Target: glycine cleavage system H protein from Paenibacillaceae, MEIVQEYKYSEGHIWVRIDGNRATIGLTDFAQEEFGIIVFIELPEVGEKLTAGEPLGSMESVKTVTELYAPLSGQVLDINRELGSNPGLINMSPYHKGWILTMALEDPSELDGLWDAARYEQTYAHE

Starting minibinder: SLRQALFDQQAYIVRALRRMRREGDPLQGEYARRLERALEEYLRRGGEITREYVEARIAIYEELVARFGASEKDRIDPEAIRELLARQ

Co-folded model of the target and the binder:
């Protein structure tokens, strides 16, 4: 399982990189491997408000569709516009080129509910 | 651009696959597997758009258009895609 030790993680397989009062999020390597090849992704608009634990968008493989859940509450600052025409970036480079959106944090205390890399790995890796 | 044209073609294919799933079409699994195999190779090559990949996608597209039709909005000319590839 590829993991970035300095990121935070949601139970819903969203990695979070914290940069001051902003966060960048994307899908974990484990989750893209389990989900399969992404052929379509629906993302929120810049300026949209996200609520932690509620859907932020969705992704689709050739077999199924699933919702993506916001790891934190706040406002969307930017989206990865390359995903519109190249959603497979999430499969190829989940922690870098496959980033999904950046957001401004509304409630920094929500960071306390996120997992560190060790906990995420322990929960989903088999050893 | 070539990437945008391929994505528009993929959007048509995915919509056709959704329709086939919804309707219980017996060919849905075969077309889904063919698209998946093409995408697996594309990803294995780091996102390189090869002639083999483009032709596999066009074949799927043309068969689905023959089966379900396409509006002018959904029409993605295979020759235009081939020309874009040749300019890469």
């Amino acid at each position: 399982m590829e993991i970035v030790q300095e990121y935070k993680y949601s139970e819903g397989h969203i990695w979070v990189r914290i940069d001051g009062n902003r966060a960048t999020i994307g899908l974990t390597d484990f989750a893209q491997e389990e989900f399969g090849i992404i052929v379509f992704i629906e993302l929120p608009e810049v300026g949209e408000k996200l609520t932690a634990g509620e859907p932020l968008g969705s992704m689709e493989s050739v077999k199924t569709v699933t919702e993506l859940y916001a790891p934190l509450s706040g406002q969307v600052l930017d989206i990865n516009r390359e995903l519109g025409s190249n959603p497979g970036l999430i499969n190829m480079s989940p922690y870098h080129k496959g980033w999904i959106l950046t957001m401004a944090l509304e409630d920094p205390s929500e960071l306390d509910g996120l997992w560190d890399a060790a906990r995420y790995e322990q929960t989903y890796a088999h050893e | 651009s070539l990437r945008q044209a391929l994505f528009d073609q993929q959007a048509y294919i995915v919509r056709a696959l959704r329709r086939m799933r919804r309707e219980g079409d017996p060919l849905q699994g075969e077309y889904a597997r063919r698209l998946e195999r093409a995408l697996e190779e594309y990803l294995r090559r780091g996102g390189e758009i090869t002639r083999e990949y483009v032709e596999a996608r066009i074949a799927i597209y043309e068969e689905l258009v023959a089966r379900f039709g396409a509006s002018e909005k959904d029409r993605i000319d295979p020759e235009a895609i081939r020309e874009l590839l040749a300019r890469q």

Every structure and outcome described here was predicted by computation, and none was measured.

## Mutant 1: positions 10, 36 and 46

The binder mutations Q10->E, E36->R and G46->R were together predicted to be very harmful, and the starting sequence remained the working design. Q10, on the binder's first helix, had lain against target V39 and hydrogen bonded to its backbone. E36, on the second helix, had rested on target V62, and the loop residue G46 had grazed target M92. The mutant could not be placed on the target with confidence. Glutamate lacks the amide hydrogens that glutamine can donate, position 36 reversed its charge, and position 46 lost the flexibility of glycine. Any of these might have been responsible.

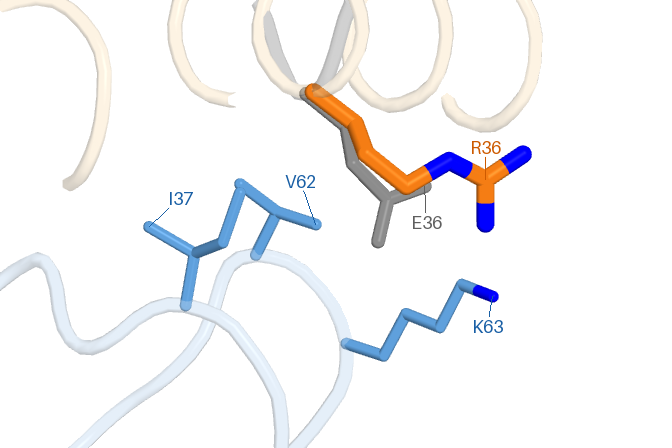
E36->R near target I37, V62 and K63, with the mutant laid onto the earlier pose and the old side chain in gray, the new one in orange and target residues in blue. Dashes in these pictures mark polar contacts in a single prediction; some don't hold up in repeat predictions, and the text doesn't count them.

## Mutant 2: positions 4 and 21

Q4->V with R21->Q, both on the first helix, was predicted to be helpful, and this mutant became the working design. Position 4 only brushed target S85, before and after. R21 had hydrogen bonded to the backbone of target V62, whereas Q21 merely grazed target K63. Meanwhile binder R18, which already had a salt bridge to target E60, gained hydrogen bonds to the backbone of target S61 and V62. Removing a neighboring arginine may have let R18 settle against this loop, although the two mutations were not tested separately.

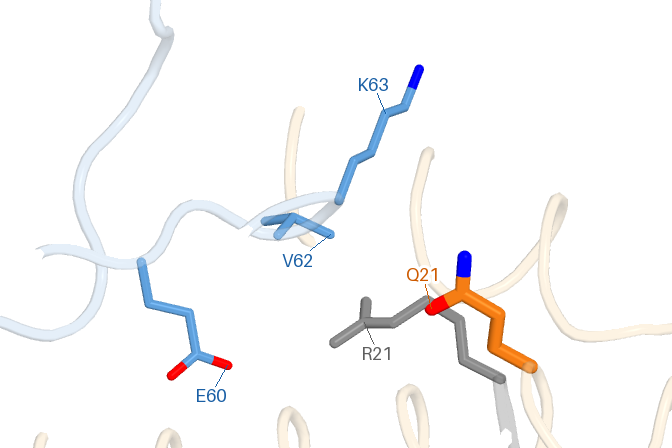
R21->Q beside target E60, V62 and K63.

## Mutant 3: position 9

On its own, Q9->M was predicted to be harmful, so it was dropped. Neither side chain at this first-helix position made lasting contact with the target. Methionine replaced a polar group with a hydrophobic one without finding any target surface to cover. Elsewhere, the hydrogen bond from binder R3 to target N86 disappeared, but the contacts did not reveal how position 9 could have caused that.

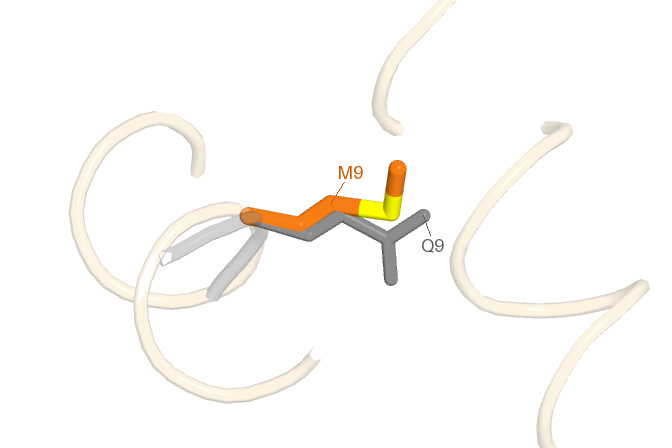
Q9->M, with no target residue close enough to be drawn.

## Mutant 4: position 57

R57->Q was predicted to be helpful and joined the working design. This position lay on the third helix, and neither residue had a steady contact with the target. The one change at the interface was the loss of the hydrogen bond between binder Q10 and the backbone of target V39, which did not explain the gain. An indirect effect on the binder's fold or charge was possible.

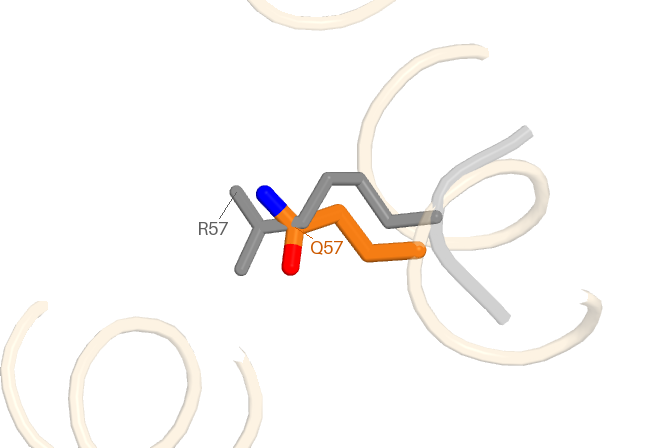
R57->Q, which has no target residue near enough to show.

## Mutant 5: positions 32 and 35

Pairing A32->S with L35->F was predicted to be highly harmful, and neither was kept. Both second-helix residues had faced target V62, with L35 packed against it and A32 just touching. No reliable binding position emerged for the mutant. A rigid phenyl ring may have been too large for the space that leucine filled, while serine is more polar than alanine and less favorable in a helix. Their effects could not be separated.

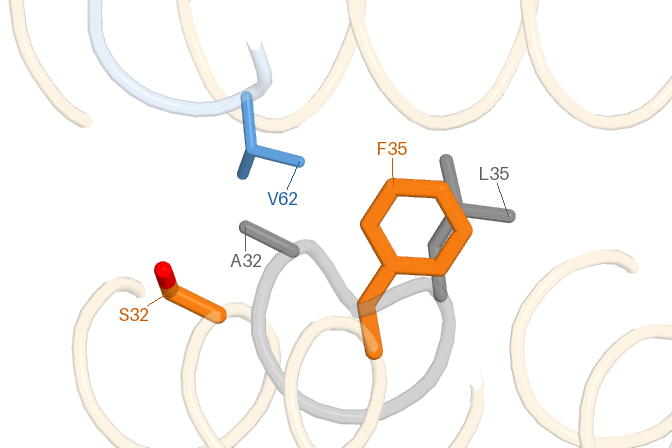
L35->F and A32->S next to target V62.

## Mutant 6: positions 21, 32 and 35

The combination of Q21->N, A32->L and L35->Q was predicted to be very harmful and was discarded. Q21 had no steady target contact in the working design. The other mutations added bulk at position 32, close to target V62, and put a polar amide where L35 had covered that valine. The complex could no longer be modelled confidently. Together with the previous mutant, this suggested that V62 needed a closely fitted hydrophobic partner, without showing which position mattered more.

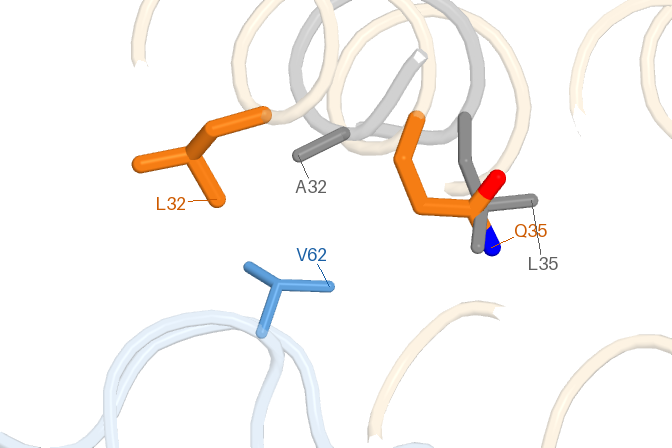
L35->Q and A32->L around target V62.

## Mutant 7: positions 36 and 42

E36->Y and Y42->H, made together on the second helix, were predicted to be strongly harmful, leaving the working design unchanged. The binder adopted a different pose. Where E36 had rested on target V62, Y36 lay against target I37 and G88. Y42 had hydrogen bonded to target N86, but H42 made no lasting target contact. Histidine is shorter than tyrosine and may have been unable to reach N86, or the new ring at position 36 may have drawn the helix out of place.

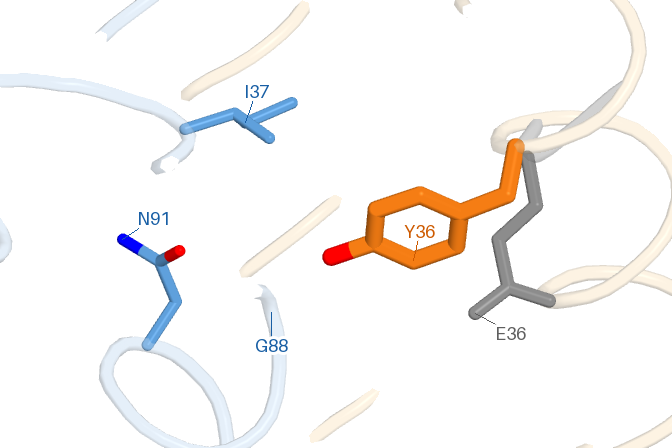
E36->Y with target I37, G88 and N91, the old binder laid onto the new pose.

## Mutant 8: positions 40 and 43

The mutant carrying E40->Q and L43->Y was predicted to be very harmful and was set aside. Q40 lay against target I37 just as E40 had. L43, near the end of the second helix, had nestled among target I37, G88, N91 and M92. Tyrosine kept I37, G88 and M92 and added a hydrogen bond to the G88 backbone, but lost N91. Binder R3 and Y42 also both lost their hydrogen bonds to target N86. The large ring was the likelier cause, since it could have disturbed the fit of the surrounding residues.

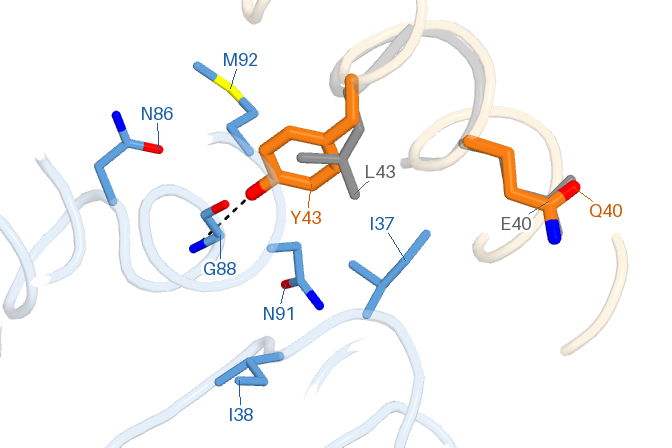
L43->Y and E40->Q among target I37, N86, G88, N91 and M92.

## Mutant 9: position 40

Although chemically conservative, E40->D was predicted to be very harmful and was not retained. Glutamate had packed against target I37, while aspartate hardly reached it. The charge was the same and the side chain was one methylene shorter, so the contact probably depended on the nonpolar stem of glutamate. Aspartate's weaker preference for helices may have added to the cost.

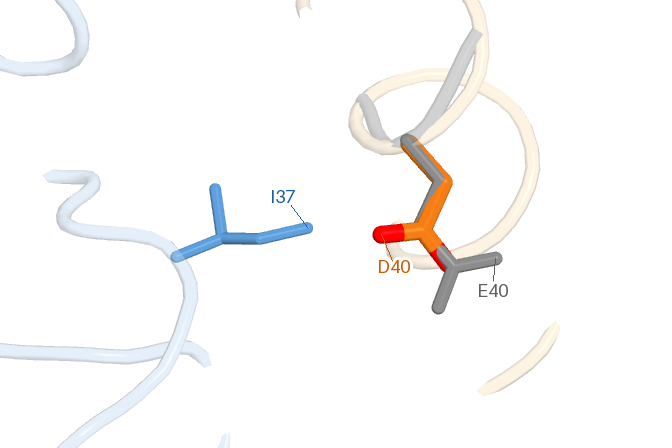
E40->D beside target I37.

## Mutant 10: positions 5, 40 and 43

A5->R, E40->Q and L43->I were jointly predicted to be helpful, and all three entered the working design. Position 5, on the first helix, stayed clear of the target. Q40 preserved the packing on target I37, and I43 met the same target residues as leucine had: I37, G88, N91 and M92. With these contacts unchanged, the gain could not be traced to one mutation. The mutant did indicate that position 40 could do without a negative charge when its length was preserved.

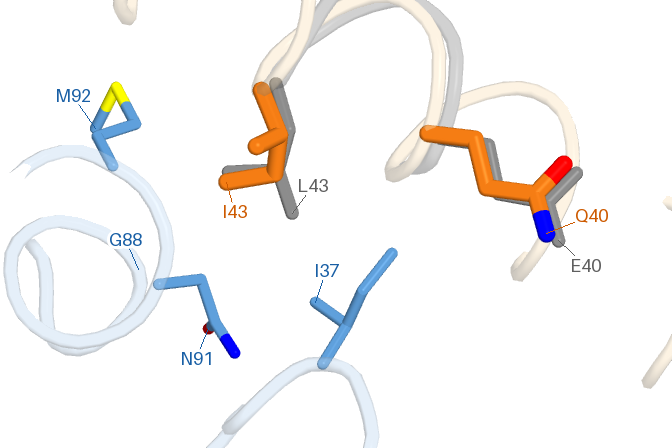
L43->I and E40->Q against target I37, G88, N91 and M92.

## Mutant 11: positions 10, 14 and 47

Together, Q10->R, V14->R and G47->L were predicted to be severely harmful, and the working design stood. Binder V14 had packed on target V39, which Q10 by now touched only lightly, and the loop residue G47 had skimmed target M92. No trustworthy pose was found. Two long, charged side chains were plausibly a poor match for a hydrophobic strand residue that a compact valine had covered. Replacing the loop glycine could also have strained the binder.

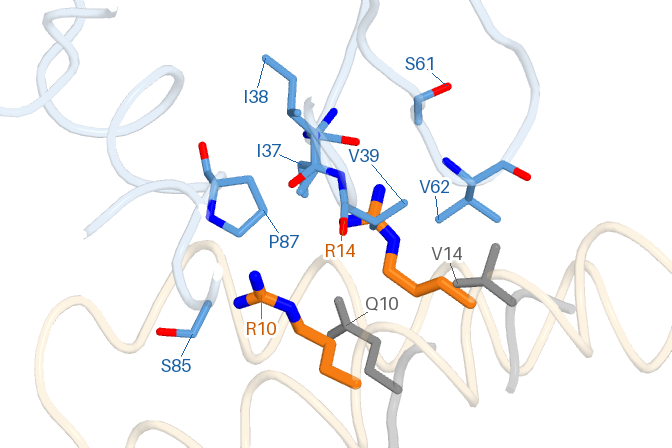
V14->R and Q10->R near target I37, V39, V62 and P87, with the mutant laid onto the earlier pose.

## Mutant 12: positions 18, 35 and 39

R18->K, L35->M and L39->I each preserved side-chain character, yet the set was predicted to be very harmful and was dropped. Binder R18 had lain against target E60, formed a salt bridge with it and hydrogen bonded to the backbone of S61 and V62. Binder L35 and L39 had covered target V62 and I37, respectively. The mutant's placement was too uncertain to assign contacts. Lysine keeps the charge but lacks the broad guanidinium group that lets arginine engage several partners at once. That was a plausible explanation, though the reshaped hydrophobic side chains may also have contributed.

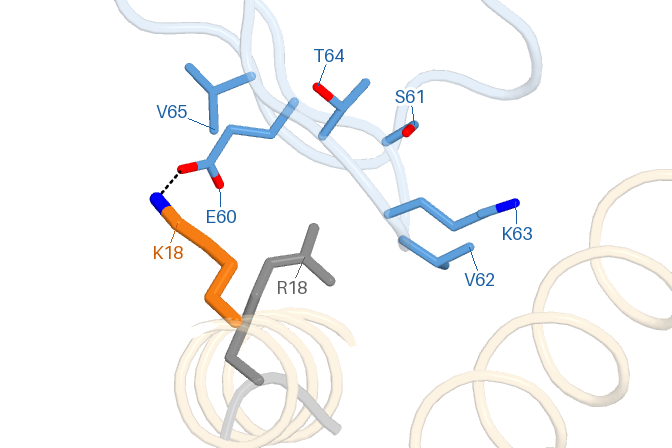
R18->K facing target E60, S61, V62 and K63.

## Mutant 13: positions 7 and 43

F7->Y combined with I43->V was predicted to be strongly harmful, and neither was carried forward. On the first helix, Y7 retained the packing of F7 on target G84, S85 and P87 and added a hydrogen bond to the backbone of target V39. The smaller V43 kept target I37, N91 and M92 but no longer reached G88. Binder Y42 gained contact with target M92, while binder E36 came away from target V62. These shifts suggested a slightly altered seating of the second helix, for which either mutation could have been responsible.

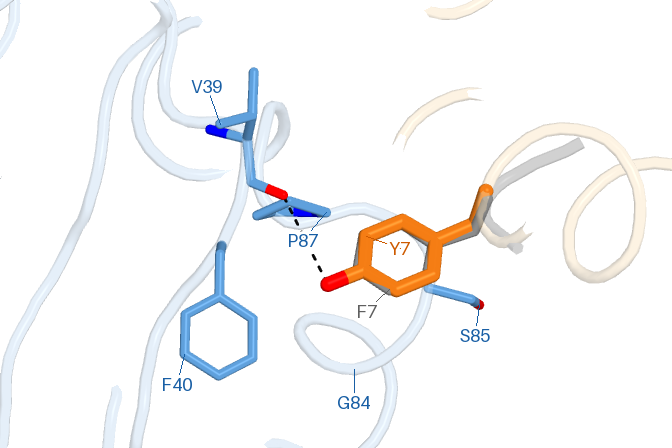
F7->Y among target V39, F40, G84, S85 and P87.

## Mutant 14: position 43

Tested alone, I43->Y was predicted to be very harmful, so isoleucine stayed. As in mutant 8, tyrosine packed on target I37, G88 and M92 and hydrogen bonded to the G88 backbone, while giving up N91. Binder R3 also lost its packing on target S85. This time the cost belonged to tyrosine alone. The site appeared to suit a medium-sized aliphatic residue, and an added hydrogen bond did not make up for the ring's apparently poorer fit.

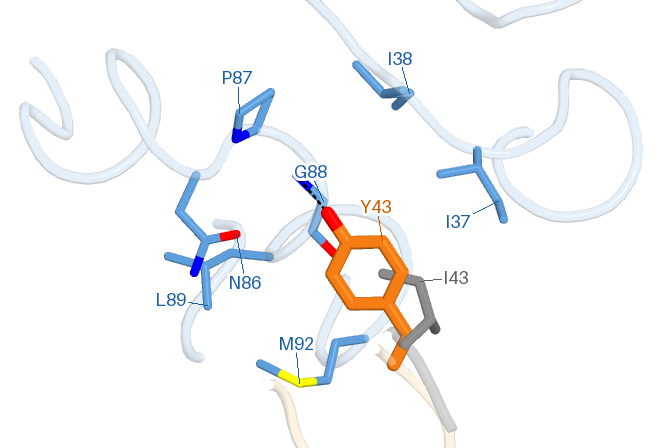
I43->Y with target I37, N86, G88 and M92.

## Mutant 15: position 36

The single mutation E36->L was predicted to be highly harmful and was not adopted. E36 had rested on target V62, so leucine might have seemed a natural partner, but the mutant had no dependable pose. Arginine and tyrosine here had also appeared in mutants that fared badly. Glutamate may have offered a useful negative charge near target K63, or a polar edge that helped orient the helix. No salt bridge was seen, however, and the contacts left the reason open.

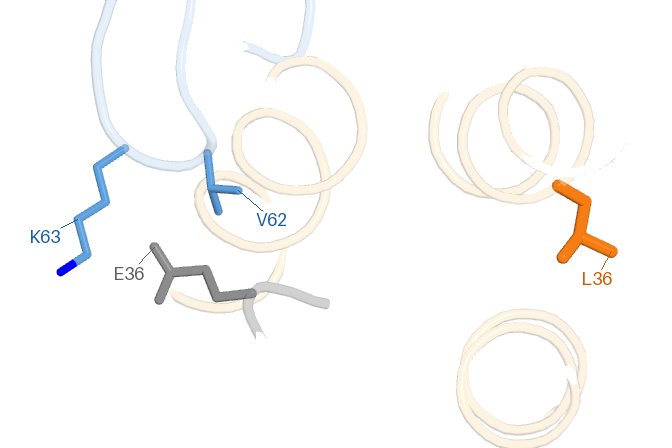
E36->L near target V62 and K63, with the mutant laid onto the earlier pose.

## Mutant 16: positions 3, 7 and 39

R3->D, F7->D and L39->I were collectively predicted to be very harmful and were discarded. R3 had lain against target S85 and N86, and F7 against G84, S85 and P87. The mutant took up a different pose, in which D3 had no steady target contact and D7 formed a salt bridge with target K63. Binder I39 kept the contact with target I37 and also met V62. Short, charged aspartates probably could not cover the G84 to P87 surface, and the new salt bridge did not compensate.

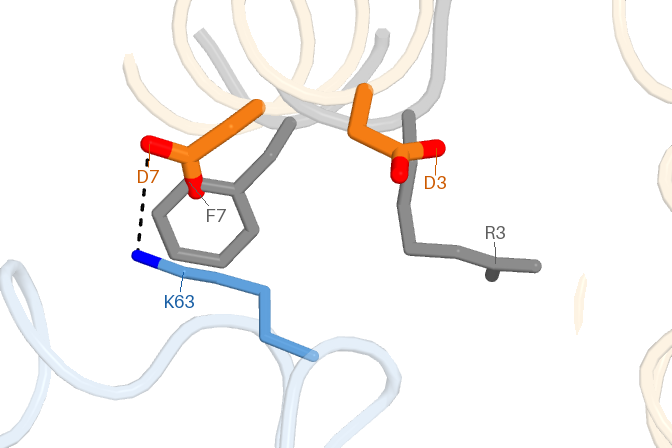
F7->D and R3->D with target K63, the old binder laid onto the new pose.

## Mutant 17: position 7

F7->L by itself was predicted to be very harmful, and phenylalanine was retained. Leucine still packed on target S85 and P87 but lost G84, while binder Q10 moved closer against target V39. Hydrophobicity alone was evidently insufficient. A flat ring can lie along a proline and the exposed backbone of a glycine, which a smaller, branched side chain probably did less well.

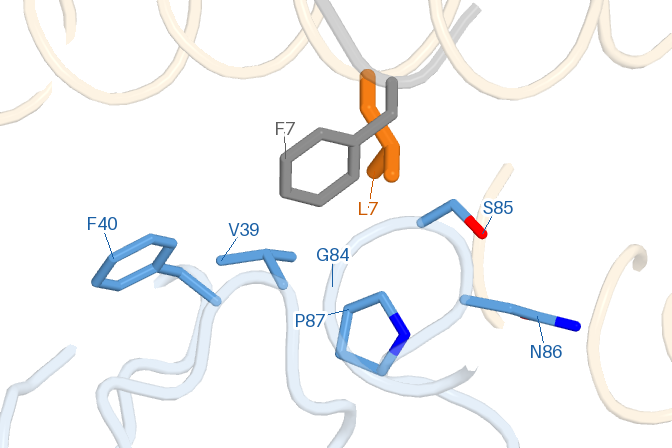
F7->L beside target F40, G84, S85, N86 and P87.

## The final design and what the target favors

The best design was mutant 10: SLRVRLFDQQAYIVRALRRMQREGDPLQGEYARRLERALQEYIRRGGEITREYVEAQIAIYEELVARFGASEKDRIDPEAIRELLARQ

It differed from the start by Q4->V, A5->R, R21->Q, E40->Q, L43->I and R57->Q. It was predicted to be a large improvement, with a confidently modelled interface.

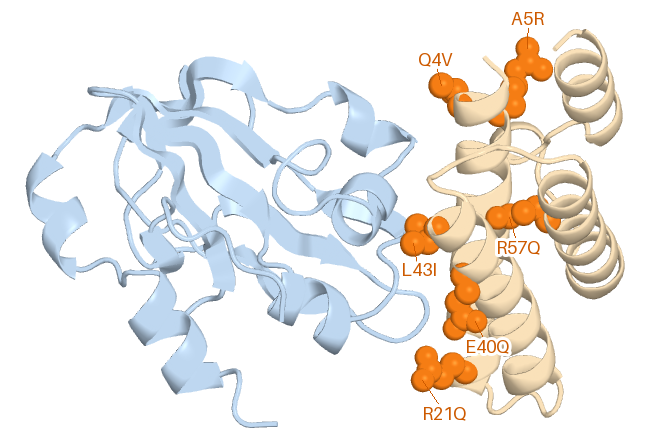
The whole final complex, with the target in pale blue, the binder in pale orange and the side chains that differ from the start as orange spheres.

On the binder's first helix, the predictions favored phenylalanine at position 7, lying over target G84, S85 and P87, with R3 alongside on S85 and N86. A compact hydrophobic residue at 14 covered target V39. Arginine at 18 engaged target E60 and the backbone of S61 and V62, and it made those backbone bonds once its neighbor at 21 was glutamine.

On the second helix, they favored L35 and E36 against target V62, and leucine at 39 against I37. Position 40 needed the reach of glutamate or glutamine to meet I37, while tyrosine at 42 supplied a hydrogen bond to target N86. Isoleucine or leucine at 43 fitted among target I37, G88, N91 and M92. Support was strongest for positions 7, 36, 40 and 43, which were mutated singly. The other preferences rested on modelled contacts and combined mutations.

The predictions argued against shrinking the side chain at 7 or 40, putting leucine at 36 and forcing tyrosine into 43. Mutants that placed charges against target V39 or on the G84 to P87 surface also fared badly, as did those that swapped snug packing for a new hydrogen bond or salt bridge. The predicted gains came from changes at or beyond the edge of the interface and from close substitutions that preserved its packing.